Biochemist: How does an antibody grip a helix on which small hydrophobic side chains sit among polar and charged ones? It has to cover the former without leaving the latter buried and unpaired. That is the problem at this site on a bacterial VOC family protein.

The target sequence: MIDHISISVRDLAHSTRFYHTVLATIGFDKLVERPDTTGFGKKYPEFWLNRRAQMEPVDGDSGVHIALRTTSKESVDRCHAAALQAGAESDGEPGFRPEYHASYYAAFVRDPDGNRIEVVSFVTDTD

The starting antibody Fv: VH: EVQLVESGGNLVQPGGSLRLSCEVSGFTGSSPYMSWVRQAPGQGLEWLSIIYTKEIISYAESVKDRFTISRPDSKNTLYLQMNSLRAEDTGTYFCARNRVSSPITMDVWGQGTTVTVSS VL: DIQMTQSPSSLSASVGDRVTITCQASQDISNNLNWYQQKPGKAPKLLIYGASKLHTGVSSKFSGSGSGTHFTLTISSLQPEDIATYYCQQYHRGIISFGGGTKVEIK

Predicted structure:
């Protein structure tokens, strides 16, 4: 199992506002805020930002990709829209990905530093 | 083929209100992101607003206190409510479909509807 | 806010000429720049997206280049049907804006 993830960001204040807005659509809250780090999660900090003001932007071909699971198609849609409104680039519109699984509904964005974030839900007829 | 048709442009007096409509046809799949863009006579294009969902909306600073974009859940119609109209709001108003497959584009446009604000 | 400076504001060229239009951003916008054509009395039409990618159905006589802060649109051989105003459009940090436009005419 994965205990947590940490990503580097150049501007912690900006990225904290970005992720506070975006992760709220999937039920995460800002749980820890320190001068050089911010932690988000539902009960415990699972998603961490670490300030690295001198970092280079993440390379488009870095190979690193973080997928966050949520509970509905609507939550995937809201997450992608909120990210775009907050200045993210889209890396894939909300939609089904039947090549992965028939129920796989996902969207993809790049954050202000180029980190690749996916949000996914396994959508059933009742969803 | 996706088509967009604006309507509701008219002659109005300063301080008045007007509601523009954009009918969307030929679209399949998820509800698209949509924008309003205007063009004053002889002038360039000015983006006004984008609607991502009924709850997630952005406005240009020039109009955010006077204009409201909306799209009811069950309709293929986009609206722009314009209040406290001024002479500088005179122009042709276009609706456009946004694509977000990197970067955000406006790949389908309506023909425009003309608003004239004059006493 | 990102300022988009488009130049020239207007130009006149002969049929068959190669025409180049520029767009400059006040900040680095990577490749988040699109080009539109608007013929007189008509709605705008998307030509180029992502600085250099040709939109479906658009003639290959149009090409785009650049990244960061400096971008160009090139018309390889100007024809009468290319009389139009050309606009660049950026998207960056949730803001959409257009350049001031370049009016292209035939001598």
């Amino acid at each position: 199992m994965i205990d947590h993830i940490s990503i580097s960001v150049r501007d912690l204040a900006h990225s904290t506002r970005f992720y506070h807005t975006v992760l709220a659509t999937i039920g995460f809250d800002k749980l820890v805020e320190r001068p050089d780090t911010t932690g988000f999660g539902k009960k415990y900090p699972e998603f961490w930002l670490n300030r690295r003001a001198q970092m280079e932007p993440v390379d488009g071909d870095s190979g690193v990709h973080i997928a966050l699971r949520t509970t509905s198609k609507e939550s995937v849609d809201r997450c992608h829209a909120a990210a775009l409104q907050a200045g993210a680039e889209s890396d894939g519109e909300p939609g089904f990905r039947p090549e992965y699984h028939a129920s796989y509904y996902a969207a993809f964005v790049r954050d202000p530093d180029g980190n690749r974030i996916e949000v996914v839900s396994f959508v059933t007829d009742t969803d | 083929e996706v088509q967009l048709v604006e309507s509701g442009g008219n002659l109005v007096q300063p301080g008045g209100s007007l509601r523009l409509s954009c009918e969307v046809s030929g679209f399949t799949g998820s509800s698209p992101y949509m924008s309003w863009v205007r063009q004053a006579p002889g002038q360039g294009l000015e983006w006004l607003s984008i609607i991502y969902t009924k709850e997630i909306i952005s406005y240009a600073e020039s109009v955010k206190d006077r204009f409201t974009i909306s799209r009811p859940d069950s309709k293929n119609t986009l609206y722009l409510q314009m209040n406290s109209l001024r002479a500088e709001d005179t122009g042709t108003y276009f609706c456009a479909r946004n694509r977000v497959s990197s970067p955000i584009t406006m790949d389908v446009w309506g023909q425009g509807t003309t608003v004239t604000v004059s006493s | 806010d990102i300022q988009m400076t488009q130049s020239p504001s207007s130009l006149s060229a002969s049929v068959g000429d190669r025409v180049t239009i520029t767009c400059q951003a006040s900040q680095d916008i990577s490749n988040n720049l699109n080009w539109y054509q608007q013929k007189p009395g008509k709605a705008p039409k998307l030509l180029i997206y992502g600085a250099s990618k040709l939109h479906t159905g658009v003639s290959s006589k149009f090409s785009g280049s650049g990244s960061g802060t400096h971008f160009t649109l090139t018309i390889s051989s100007l024809q009468p049907e290319d009389i139009a105003t050309y606009y660049c459009q950026q998207y960056h940090r949730g803001i959409i804006s257009f350049g001031g436009g370049t009016k292209v005419e035939i001598k």

Structural biologist: All the structures and binding effects here are computational predictions, not measurements. H: and L: mark the binder's heavy and light chains, numbered sequentially, and unprefixed residues are the target's.

At the start, H:Y33, H:Y52 and H:I56 cover the helix from R78 to Q85, and H:E55 pairs with R78. H:V100 reaches L84, S90 and E93.

Biochemist: Before I order H:S58Y, is it predicted to hurt binding?

Structural biologist: Yes, predicted binding suffers badly. This CDR-H2 serine hydrogen-bonds to Q85, and with tyrosine the binder has no reliable placement. The ring may be too bulky to bring its hydroxyl to the same spot. Serine stays.

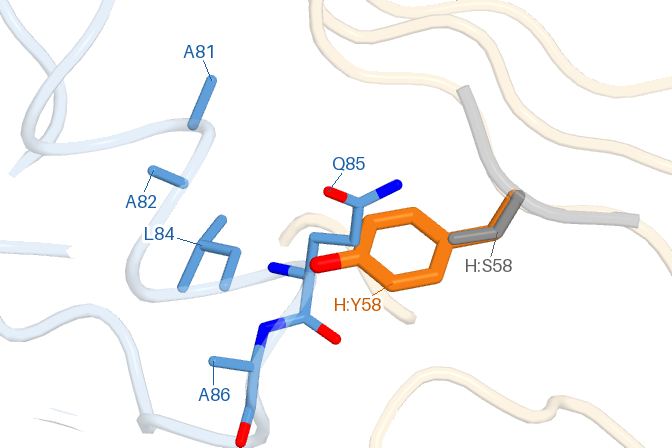
H:S58Y is overlaid on the earlier pose near A81, L84 and Q85, with the old side chain gray, the new one orange and target residues blue. These views use one predicted model apiece and draw its polar contacts as dashes; the discussion ignores those that don't recur across predictions.

Biochemist: After H:T53N/L:G94H, does the binder attach better?

Structural biologist: No, it is predicted to attach far less well, so both are dropped. H:T53 in CDR-H2 only grazes A81, while L:G94 in CDR-L3 skims L84, Q85 and G87. The variant's docking is too uncertain to show new contacts. Histidine might crowd the end of the helix, but I can't separate the two mutations.

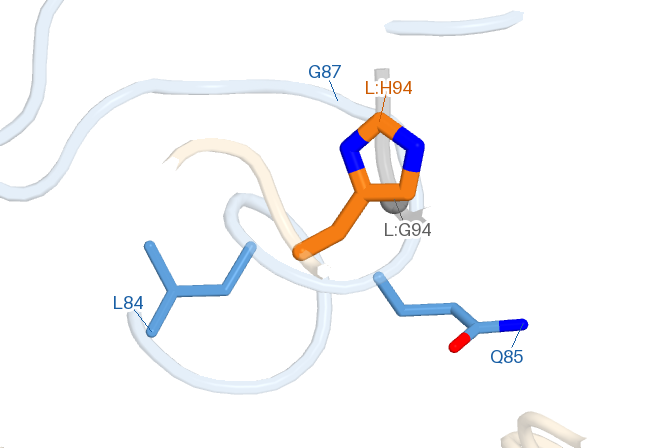
L:G94H is shown with L84, Q85 and G87.

Biochemist: Does H:S58P/L:Y91K leave binding unchanged?

Structural biologist: No, computed binding falls steeply, and neither is kept. Proline removes the hydroxyl that bonds to Q85, and lysine replaces a CDR-L3 tyrosine that hydrogen-bonds to the L84 backbone. No dependable complex emerges, and either change could be responsible.

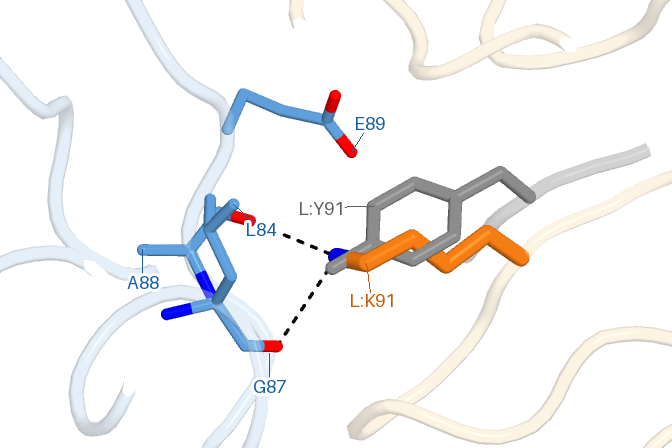
L:Y91K is shown with L84, G87, A88 and E89.

Biochemist: Would H:S58G be a step backward?

Structural biologist: Yes, a large one in predicted binding, so the starting design stands. Glycine cannot make serine's side-chain bond to Q85, and the pose is again unresolved. Since both larger and smaller residues fare badly, bulk alone is no explanation. I infer that Q85 favors a short, well-placed hydrogen-bonding partner.

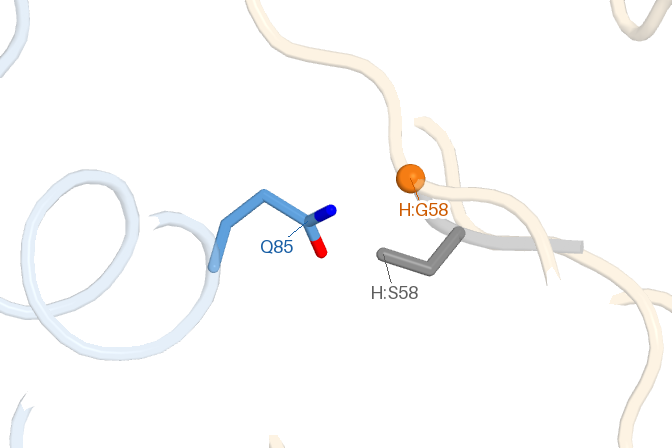
H:S58G is shown with Q85.

Biochemist: Relative to the best design so far, is H:R99G tighter or looser?

Structural biologist: Tighter, by prediction, and it is carried forward. This CDR-H3 arginine only brushes E93, and glycine makes no consistent contact, so the contacts don't explain the gain. Perhaps shedding a long, little-used side chain lets the loop settle more comfortably.

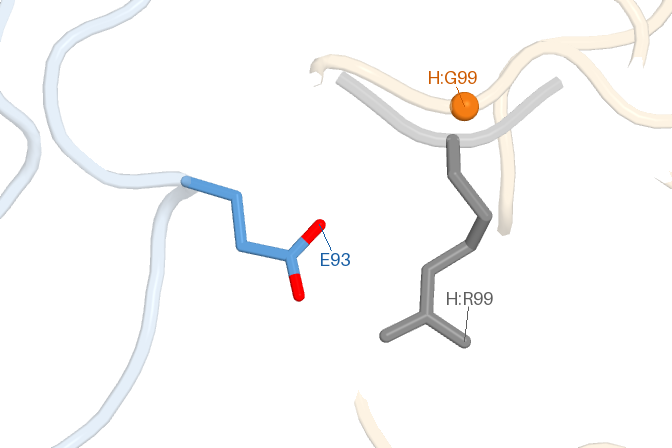
H:R99G is shown with E93.

Biochemist: Would H:S30L/H:Y33R compromise the hold on the target?

Structural biologist: Yes, the modelled hold weakens, and this CDR-H1 pair is discarded. In the best design so far, H:S30 hydrogen-bonds to Y105, whereas leucine finds no regular partner. H:Y33 hydrogen-bonds to H80 and lies against H80, A81 and L84. Arginine retains only L84 of those, while adding a salt bridge to E93. H:V100 also slips off L84 and S90. The new charge pair apparently cannot repay the combined losses.

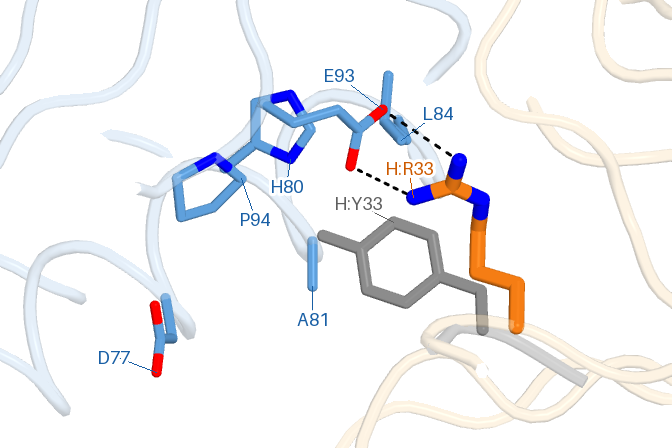
H:Y33R is shown with H80, A81, L84 and E93.

Biochemist: If H:E55D/L:Y91N goes on the order sheet, should I expect binding to suffer?

Structural biologist: No, it is actually predicted to help, and both join H:R99G. In the best design so far, H:E55 in CDR-H2 has only marginal contact with R78, and aspartate restores the salt bridge. Its shorter chain may position the carboxylate better. Meanwhile, L:N91 gives up tyrosine's bond to the L84 backbone without a stable replacement. That bond seems dispensable in this combination, though neither mutation can take the credit alone.

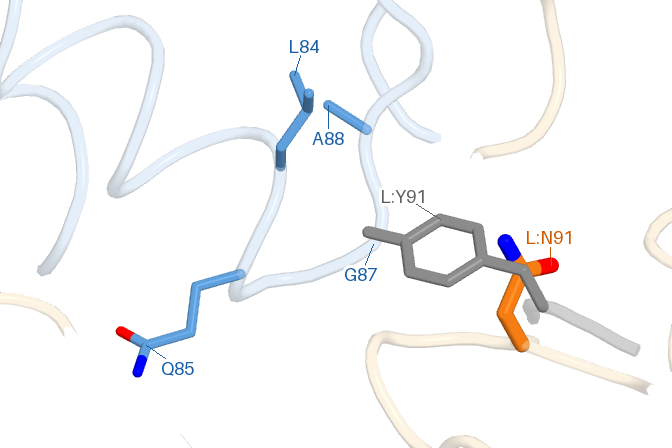
L:Y91N is shown with L84, Q85, G87 and A88.

Biochemist: Does the binder attach better with H:Y33L/H:S102K?

Structural biologist: No, predicted attachment is far worse, and the pair is rejected. H:L33 barely reaches L84, losing tyrosine's bond to H80 and its broad cover of the helix. In CDR-H3, H:K102 stays against E89 and trades serine's hydrogen bond for a salt bridge.

Elsewhere, H:T53 gains contact with A81, but H:V100 leaves L84, L:R93 loses its salt bridge to D11, and H:D55 approaches the similarly negative E74. This suggests a wider shift of the interface that one added salt bridge cannot offset.

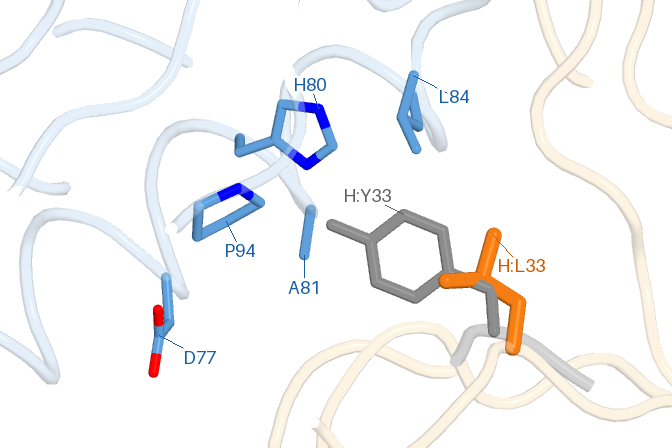
H:Y33L is shown with H80, A81 and L84.

Biochemist: Is binding unchanged by L:R93M?

Structural biologist: Yes, predicted binding is about the same, so arginine stays. From CDR-L3 it forms a salt bridge with D11, and both hydrogen-bonds to and rests against H14. Methionine merely skims H14, Q85, A86 and G87. The lost contacts don't explain a tie, although polar pairs near solvent often earn little because water competes for them.

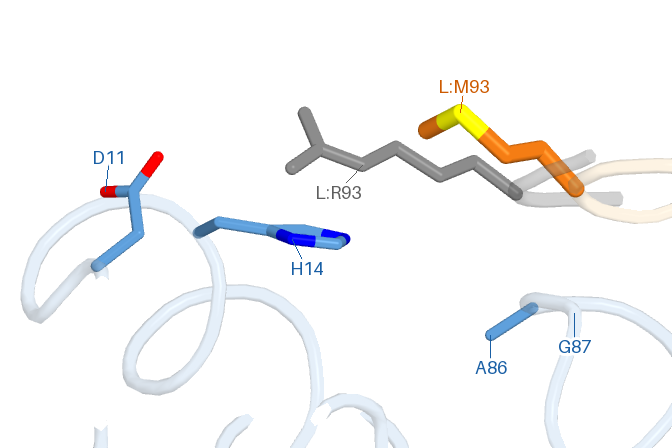
L:R93M is shown with D11, H14, A86 and G87.

Biochemist: Would H:Y52S set the binder back?

Structural biologist: Yes, computed binding worsens greatly, and tyrosine is retained. Its ring extends from CDR-H2 across A81, L84 and Q85, and with serine there is no trustworthy pose. Serine has a hydroxyl but cannot span that surface, so the broad ring is probably what matters.

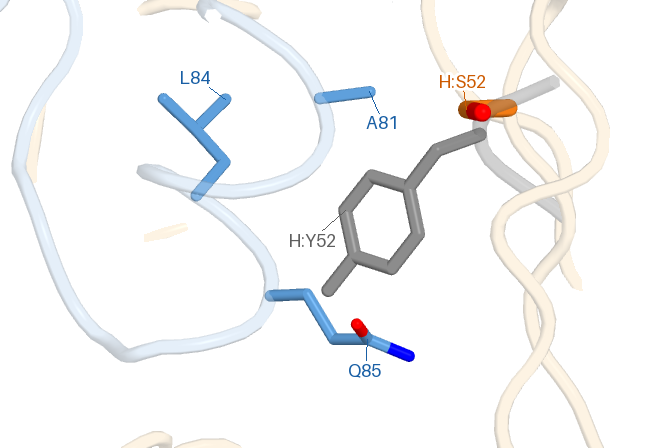
H:Y52S is overlaid on the earlier pose beside A81, L84 and Q85.

Biochemist: Is H:I104G tighter or looser than the best design so far?

Structural biologist: Far looser, as modelled, so it is set aside. This CDR-H3 isoleucine presses against L84, while glycine has no lasting contact. H:P103 moves onto L84, but H:V100 loses it, and H:Y33 no longer lies snugly against H80 and A81. The isoleucine may both bury L84 and brace its neighbors.

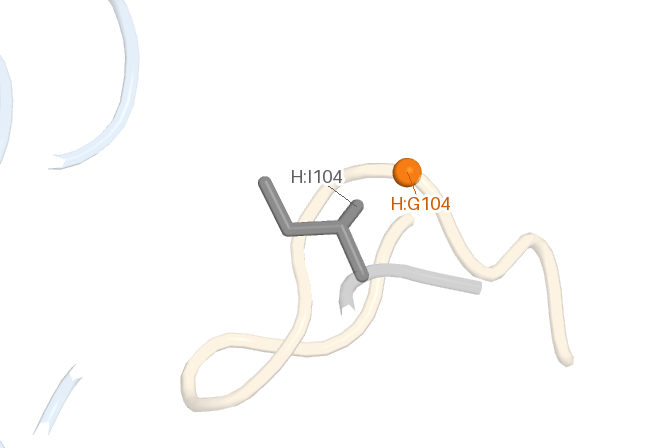
H:I104G is shown with the old binder overlaid on the new pose and no target residue near enough to draw.

Biochemist: Is H:T53L likely to compromise the hold?

Structural biologist: Unlikely: the hold is predicted to tighten, and the mutation is kept. Threonine is at the limit of contact with D77, R78 and A81, whereas leucine nestles against all three. Its longer nonpolar chain plausibly fills the space beside the alanine. Even charged residues offer carbon atoms for such contact.

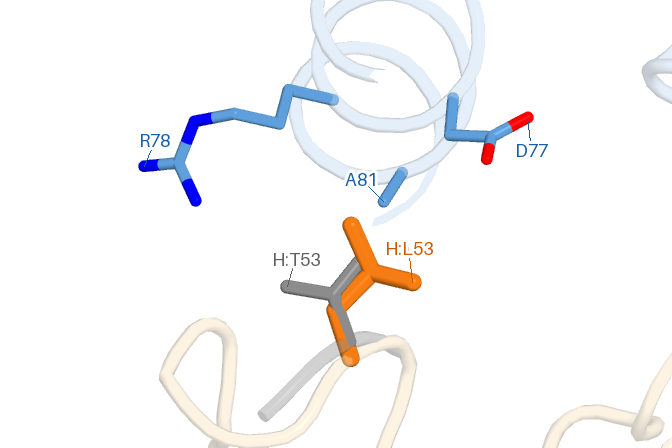
H:T53L is shown with D77, R78 and A81.

Biochemist: Before I order H:Y33I/L:R93Q, does it hurt binding?

Structural biologist: Yes, predicted binding suffers severely, so neither is adopted. H:I33 loses the bond to H80 and the close fit over H80 and A81, and only grazes L84. L:Q93 still leans on H14 but lacks arginine's hydrogen bond to it and the D11 salt bridge. I suspect the tyrosine loss, since methionine is tolerated at L:93, but this design doesn't isolate it.

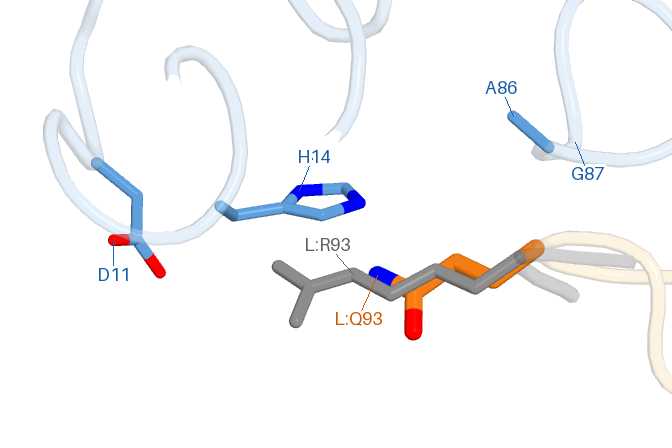
L:R93Q is shown with D11, H14, A86 and G87.

Biochemist: With H:T53L in place, does L:R93M make the binder attach better?

Structural biologist: No, it is expected to attach about as before, and arginine remains. Methionine now rests against H14, without the hydrogen bond or the D11 salt bridge. A tie in both backgrounds suggests those polar links add little over what methionine offers.

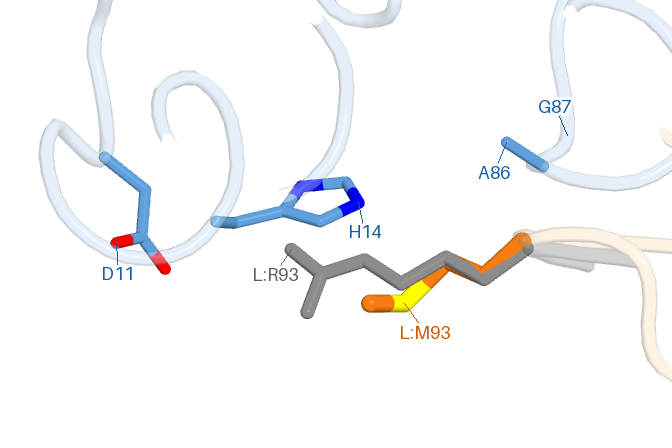
L:R93M is shown beside D11, H14, A86 and G87.

Biochemist: Which design is best overall?

Structural biologist: The one carrying H:T53L/H:E55D/H:R99G/L:Y91N. It is predicted to bind far better than the start, with a confidently modelled interface.

Its sequences: VH: EVQLVESGGNLVQPGGSLRLSCEVSGFTGSSPYMSWVRQAPGQGLEWLSIIYLKDIISYAESVKDRFTISRPDSKNTLYLQMNSLRAEDTGTYFCARNGVSSPITMDVWGQGTTVTVSS VL: DIQMTQSPSSLSASVGDRVTITCQASQDISNNLNWYQQKPGKAPKLLIYGASKLHTGVSSKFSGSGSGTHFTLTISSLQPEDIATYYCQQNHRGIISFGGGTKVEIK

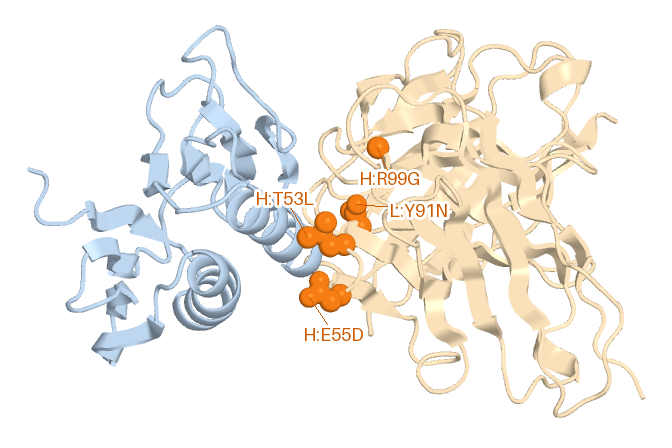
The final complex has the target in pale blue, the binder in pale orange and side chains that differ from the start as orange spheres.

Biochemist: So what does this target want from a binder?

Structural biologist: The predictions favor close cover of the helix around A81 and L84: tyrosines at H:33 and H:52, leucine at H:53, and branched hydrophobic side chains at H:104 and, though never varied, H:56 and H:100. Around that core they favor short polar partners, especially serine at H:58 for Q85. Aspartate at H:55 for R78 and serine at H:102 for E89 fit the pattern, but are compared only in paired mutations. Glycine suits H:99, and L:93 accepts arginine or methionine.

They argue against shrinking H:Y52 or H:I104, replacing H:S58 and, less directly, replacing H:Y33. Above all, they disfavor giving up close contact with the helix, even when a new salt bridge forms nearby.